The target is an Rrf2 family transcriptional regulator from Bacillota.

Target sequence: MISTKGRYSIRILLDLAEHRNGGYIPMKEVAARQDISLKYIEKLMPALKAAGFIESVHGIGGGYRLAREPETYTLWDILLRSEGDLAPVSCLKDGAGACARAADCRTLPVWEGYYRVTREYFSGVTLADLMSLPQGDNYVI

Starting nanobody binder, numbered sequentially: QLQLVESGGGLVQAGGSMRLSCAASRNIAYRVVGWHRQAPGKQRELVAKIVGDFAEYADSVKGRFTISRDNTKNTVYLQMNSLKVEDTAVYYCAASKPILKEEYWGQGTQVTVSS

Folding the sequences together gives this model.
């Protein structure tokens, strides 16, 4: 399910997209702009790097940047890689075997429908789309 | 603006196959792309849609129609097999980004299935 990890990962990647300048962006600048603790950003970055979403360089003048164009990042992919799994129930997880109660579960079709609709929705929204939205008032999600 | 051009329609005998193409003027890889059809005197209905790698189909065409995408050509296809007379309609391609409230339609291509 979607947690702070997923929400903040979207905000971090969007920040890198909006401040893209050809160089690397220091983690402190992302932290200050997004009002996210530096410690928490450091916790999230390994998964984003492993996903191929960001590149980094070490040392003075180092930092992070997007690995590819903002229009190639779907919210589905960002959420899936940051949360690890987006299935509403364990029977729908990738690599799951047959659920012992799937044949008798009256609610499974509801969760299948939910999963299908949310996957379609998030797969159709990119970082570039978010950059195109009108800026709202000063609040974060 | 995004322009969509359908092609591949025409006359086909029942039981036959036909492939429709929807060529886009710009990248559509991350849009919801759908094929819709409108038979004479009927309302337009969704036939198939694709976003990312995920495709969905109307019950009336499941197992007979396949939607696919070639992102290098900005083109979406509808492979129609085992065609029936009731598949006769004008077929329209649509591409949308609901979050941006964008929706674009092609001009349509006629598919006629004769018995």
């Amino acid at each position: 399910m979607i947690s702070t990890k997923g929400r903040y990962s979207i905000r971090i990647l969007l920040d890198l997209a909006e401040h893209r300048n050809g160089g690397y962006i220091p983690m402190k600048e992302v932290a200050a702009r997004q009002d996210i603790s530096l410690k928490y950003i450091e916790k999230l970055m390994p998964a984003l790097k492993a996903a191929g979403f960001i590149e980094s360089v070490h040392g003075i003048g180092g930092g992070y940047r997007l690995a590819r164009e903002p229009e190639t990042y779907t919210l589905w992919d960002i959420l899936l890689r940051s949360e690890g799994d987006l299935a509403p129930v364990s029977c729908l997880k990738d690599g799951a075997g047959a659920c012992a109660r799937a044949a008798d579960c009256r609610t499974l079709p509801v969760w299948e429908g939910y999963y299908r609709v949310t996957r379609e929705y998030f797969s159709g929204v990119t970082l570039a789309d978010l950059m195109s939205l009108p800026q709202g008032d000063n609040y974060v999600i | 603006q995004l322009q969509l051009v359908e092609s591949g329609g025409g006359l086909v005998q029942a039981g036959g196959s036909m492939r429709l193409s929807c060529a886009a003027s710009r990248n559509i890889a991350y849009r919801v792309v759908g094929w819709h059809r409108q038979a004479p005197g009927k309302q337009r209905e969704l036939v198939a849609k694709i976003v990312g790698d995920f495709a969905e189909y109307a019950d009336s065409v499941k197992g007979r129609f396949t939607i696919s995408r070639d992102n290098t050509k900005n083109t979406v296809y509808l492979q129609m097999n085992s065609l029936k007379v009731e598949d006769t309609a004008v077929y329209y391609c649509a591409a949308s980004k609901p979050i941006l409230k964008e929706e674009y339609w092609g001009q349509g291509t006629q598919v006629t299935v004769s018995s």

All structures and binding effects here are computed rather than measured, and may be mistaken.

The first candidate changes binder Val32 to Tyr and Phe54 to Val, and is predicted to bind more tightly than the starting design. In CDR1, Val32 only grazes target Glu120. The longer tyrosine hydrogen-bonds to the target backbone at Glu120 and Tyr121 and rests against Glu120 and Gly124. In CDR2, valine keeps phenylalanine's contact with target Arg119, which gains a salt bridge to binder Asp53. Tyrosine's reach plausibly helps, though the changes are not tested separately. Both enter the running best.

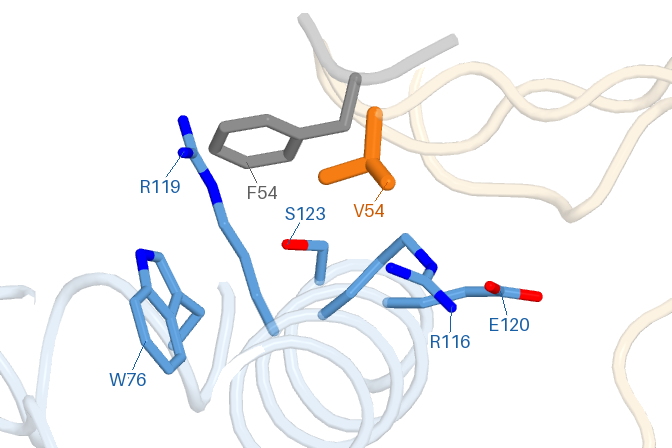
Phe54 to Val, with the old side chain gray, the new one orange, and target residues including Arg116, Arg119 and Glu120 blue. Throughout, dashed lines are the polar contacts of just the one model drawn; the text goes by what most predictions agree on, which may be fewer bonds.

A quick look at Tyr32 to Ile with Ile99 to Leu: the pair seems to hurt predicted binding. Isoleucine has no hydroxyl to offer the target backbone and makes no lasting contact. In CDR3, Leu99 keeps target Leu133 and adds Val125, apparently too little to compensate. Neither change is kept.

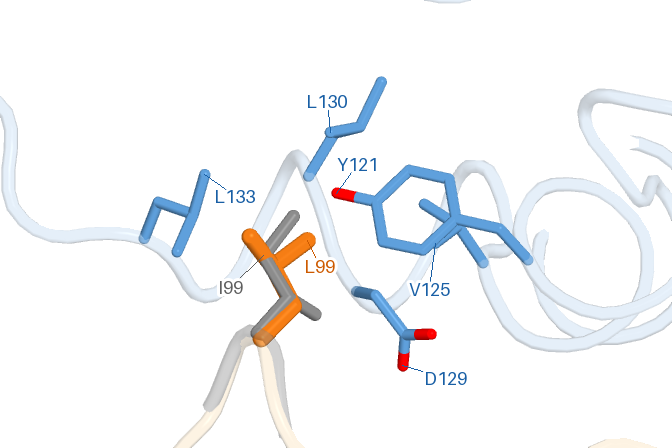
Ile99 to Leu beside target Val125, Leu130 and Leu133.

In the candidate with Arg31 to Tyr and Glu56 to Asp, the binder's modelled hold is stronger. Position 31 in CDR1 has no stable target contact either way. The shorter Asp56 gives up a salt bridge to target Arg116 but no longer sits close to target Glu120, which may ease repulsion. The backbone of binder Ala55 gains a hydrogen bond to that arginine, while binder Tyr32 loses its bond to the Glu120 backbone. Both changes carry forward.

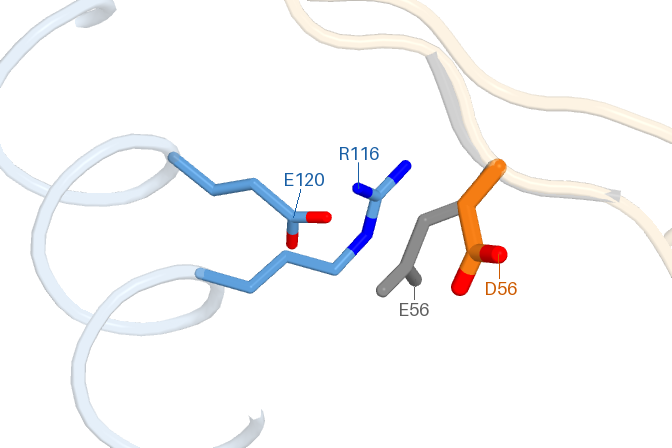
Glu56 to Asp with target Arg116 and Glu120.

For Tyr30 to Gln with Tyr32 to Ser, the computed effect on binding is strongly unfavorable. Binder Tyr30 lies across target Glu71, Thr72, Thr74 and Thr126, whereas glutamine touches only Thr126. Ser32 loses the hydrogen bond to target Tyr121 and the packing around it. Removing both rings probably strips CDR1 of much of its grip, and the running best stands.

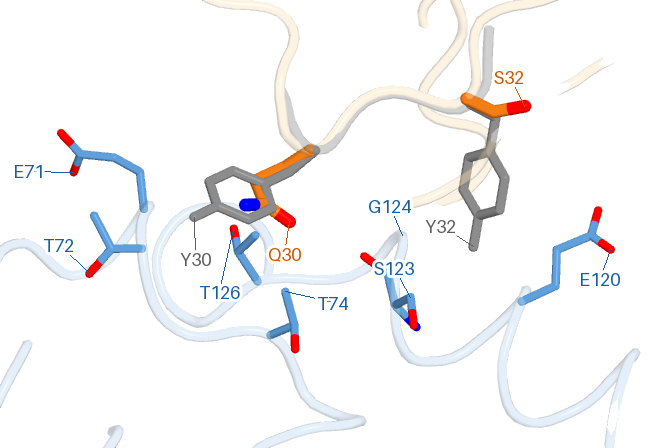
Tyr30 to Gln and Tyr32 to Ser, with target residues including Glu71, Thr72, Gly124 and Thr126.

Judged against the running best, Ala55 to Ile with Ile99 to Leu confers improved predicted binding. Binder position 55 loses its backbone hydrogen bond to target Arg116, Leu99 touches target Leu133 as isoleucine does, and binder Leu100 picks up target Ser132. These contacts do not clearly explain the gain. Both changes are kept, and Leu99's presence here suggests that its earlier setback owed more to losing Tyr32.

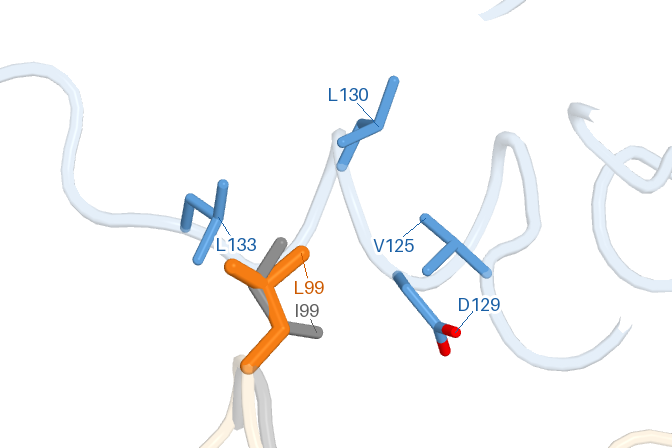
Ile99 to Leu among target Val125, Asp129, Leu130 and Leu133.

Changing Leu99 to Ala and Lys101 to Gly in the binder is expected to lower affinity sharply. Alanine scarcely reaches target Leu133, thinning a hydrophobic contact. Binder position 101 has no regular contact before or after, but glycine could make CDR3 more flexible and costlier to hold in place. The pair is discarded.

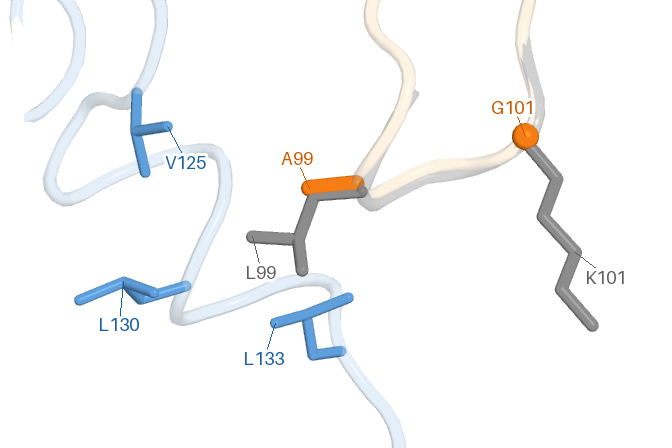
Leu99 to Ala and Lys101 to Gly, with target Val125, Leu130 and Leu133.

Next under evaluation is Tyr32 to Arg with Val54 to Ile, and the result is predicted to be a looser binder than the running best. Arg32 forms a salt bridge with target Glu120 but gives up tyrosine's backbone hydrogen bond and its fit against target Tyr121 and Gly124. Ile54 meets target Arg116, Arg119 and Glu120, as valine does. A charge pair seems a poor substitute for the ring and hydroxyl, and neither change stays.

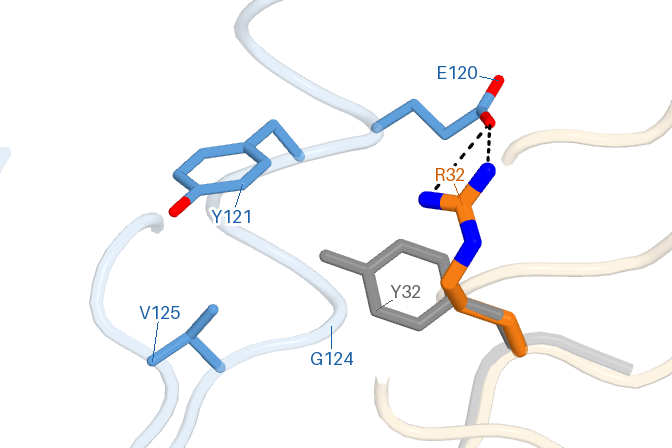
Tyr32 to Arg near target Glu120, Tyr121 and Gly124.

In brief, Val54 to Tyr with Leu100 to Trp seems to hurt modelled binding badly. Tyr54 touches the same target residues as valine. Trp100 spreads onto target Val125 and Leu130 and hydrogen-bonds to Ser132 and the Asp129 backbone. However, binder Asp53 loses its salt bridge to target Arg119, and binder Leu99 leaves target Leu133. The bulky rings may displace their neighbors, so new contacts need not mean a better interface. Both changes are dropped.

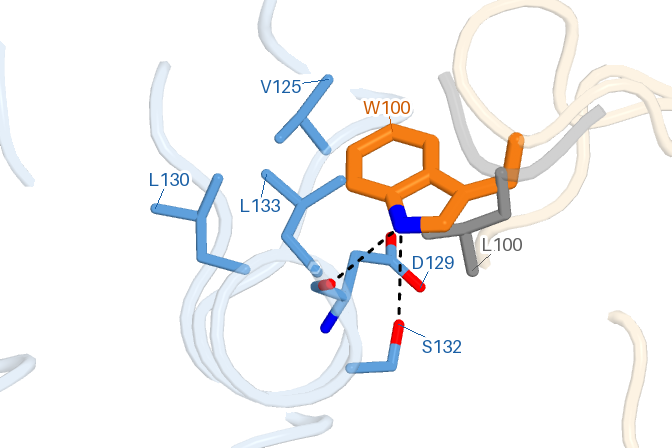
Leu100 to Trp with target Val125, Asp129, Leu130, Ser132 and Leu133.

With Tyr32 to His and Ile55 to Thr, the binder's predicted hold is weaker. Histidine only brushes target Glu120 and Gly124 and lacks the hydrogen bond to Tyr121, presumably because it is shorter. Thr55 restores a backbone hydrogen bond to target Arg116, apparently without making up the difference. The running best is unchanged.

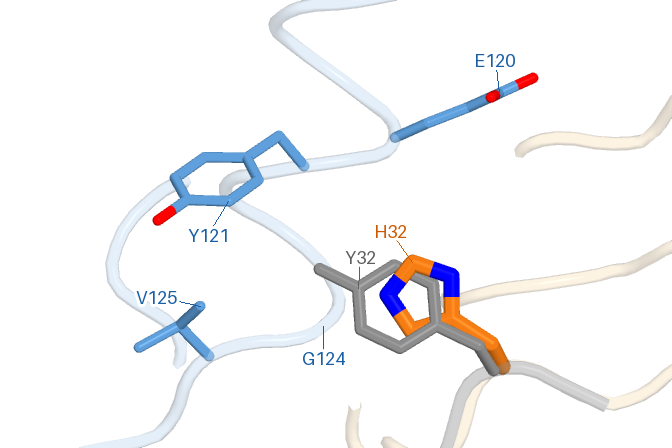
Tyr32 to His beside target Glu120, Tyr121 and Gly124.

The computed effect of Tyr30 to Phe with Val51 to Asp is very unfavorable. No reliable bound arrangement emerges, so the new contacts are unknown. In the running best, Val51 sits against target Glu120 and Ser123, where an aspartate might be repelled by the glutamate. Losing the Tyr30 hydroxyl could also matter. Neither change is adopted.

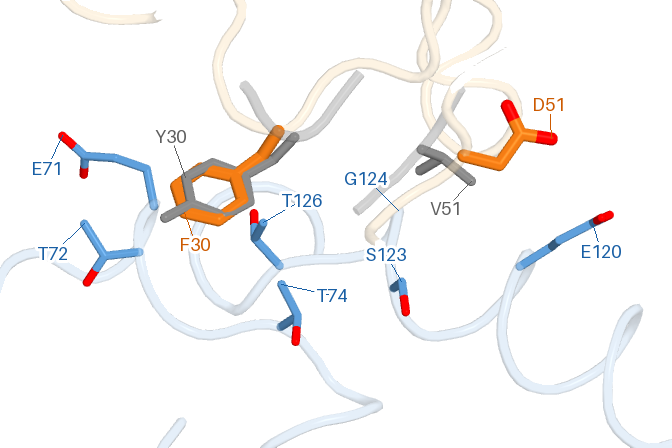
Tyr30 to Phe and Val51 to Asp, with target residues including Glu71, Thr74, Glu120 and Ser123.

Compared with the running best, Tyr30 to Thr with Leu99 to Ile gives diminished predicted binding. Thr30, like glutamine earlier, retains only target Thr126. Ile99 still meets target Leu133, but binder Leu100 slips off Ser132 and Leu133, and binder Tyr32 stops packing against target Tyr121. The loss again fits a need for a broad side chain at position 30, and the candidate is set aside.

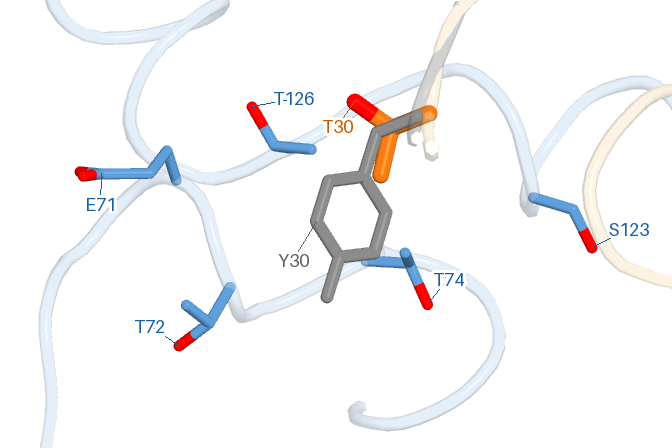
Tyr30 to Thr with target Glu71, Thr72, Thr74 and Thr126.

Together, Lys49 to Gln and Leu99 to Trp are expected to reduce affinity greatly. The binder cannot be placed on the target with confidence. Glutamine removes the charge that pairs with target Glu120, and tryptophan may be too large beside target Leu133, but either explanation is an inference. The running best keeps Lys49 and Leu99.

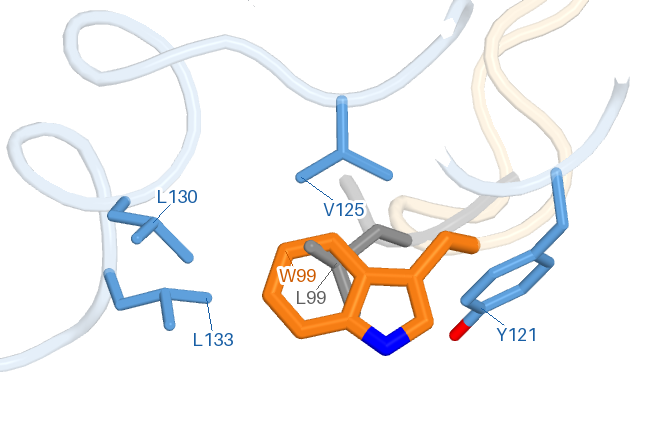
Leu99 to Trp with target Tyr121, Val125, Leu130 and Leu133.

The candidate combining Val51 to Glu and Gly52 to Pro is predicted to be a far looser binder. Its position on the target is uncertain. Another acid at binder position 51 could repel target Glu120, while proline could distort CDR2 where glycine skims target Ser123. Neither is retained.

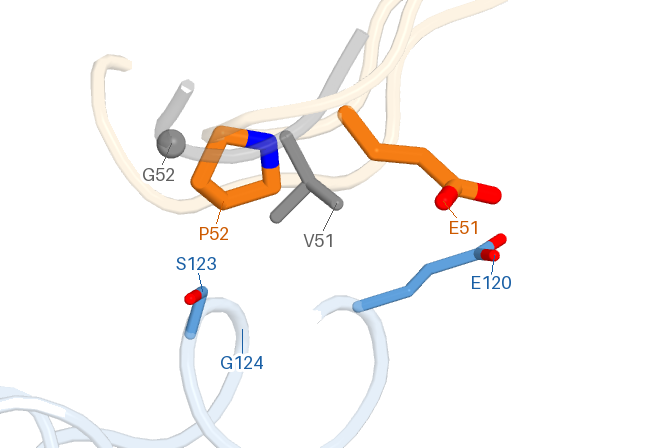
Val51 to Glu and Gly52 to Pro, with target Glu120, Ser123 and Gly124.

At a glance, Tyr32 to Phe with Lys49 to Asn seems to hurt computed binding. Phenylalanine lies against target Glu120 and Gly124 but has no hydroxyl for the Tyr121 backbone. Asn49 replaces the salt bridge to target Glu120 with a hydrogen bond. Either loss could be responsible, and both changes are left behind.

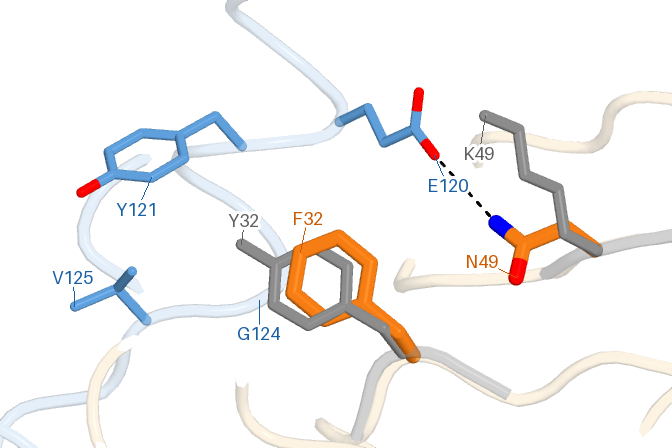
Tyr32 to Phe and Lys49 to Asn near target Glu120, Tyr121 and Gly124.

In the Val54 to Thr and Lys97 to Gln candidate, the modelled hold is much weaker, with no dependable bound structure. In the running best, Lys97 in CDR3 forms a salt bridge with target Asp129 and a hydrogen bond to the Gly124 backbone. Glutamine lacks that charge, and threonine puts a polar group into valine's packing site, so both may contribute. The pair is not kept.

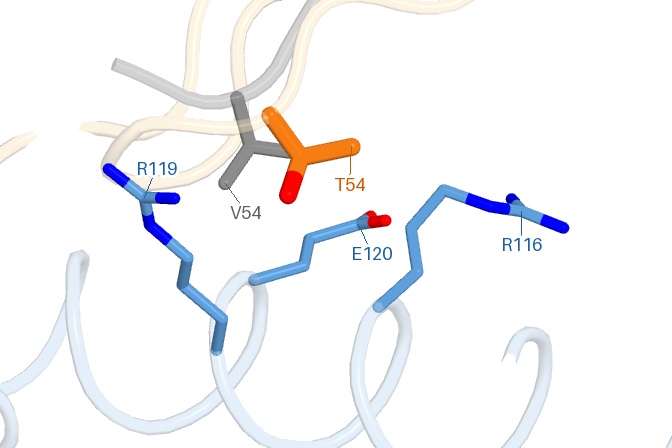
Val54 to Thr, laid onto the earlier design's pose, with target Arg116, Arg119 and Glu120.

The best design overall carries Arg31 to Tyr, Val32 to Tyr, Phe54 to Val, Ala55 to Ile, Glu56 to Asp and Ile99 to Leu. It is predicted to bind far better than the start, with a confidently modelled interface.

Final sequence: QLQLVESGGGLVQAGGSMRLSCAASRNIAYYYVGWHRQAPGKQRELVAKIVGDVIDYADSVKGRFTISRDNTKNTVYLQMNSLKVEDTAVYYCAASKPLLKEEYWGQGTQVTVSS

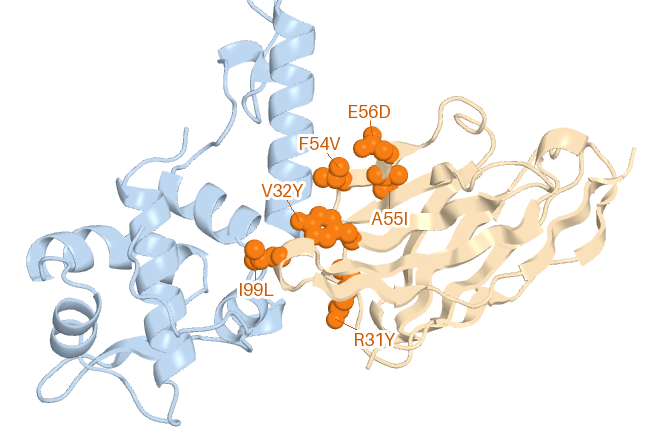
The final complex, with the target pale blue, the binder pale orange, and side chains that differ from the start as orange spheres.

Against this target, the predictions favor two CDR1 tyrosines at the interface: Tyr30 to cover target Glu71, Thr72, Thr74 and Thr126, and Tyr32 to pack on the helix and hydrogen-bond to the backbone of target Tyr121. They favor complementary charges, with binder Lys49, Asp53 and Lys97 facing target Glu120, Arg119 and Asp129, respectively. Binder Asp56 also pairs with target Arg116 in the final model, though it lies near Glu120, so relief of repulsion is a doubtful reason for keeping it. Medium-sized hydrophobic side chains complete the fit: Val51 and Val54 around target Glu120, and Leu99 and Leu100 against target Leu133.

Because the changes come in pairs, each single-position preference is tentative. Still, the predictions argue against replacing Tyr32, shrinking positions 30 or 99, placing an acid at 51, neutralizing Lys49 or Lys97, and putting large aromatic rings at 54, 99 or 100.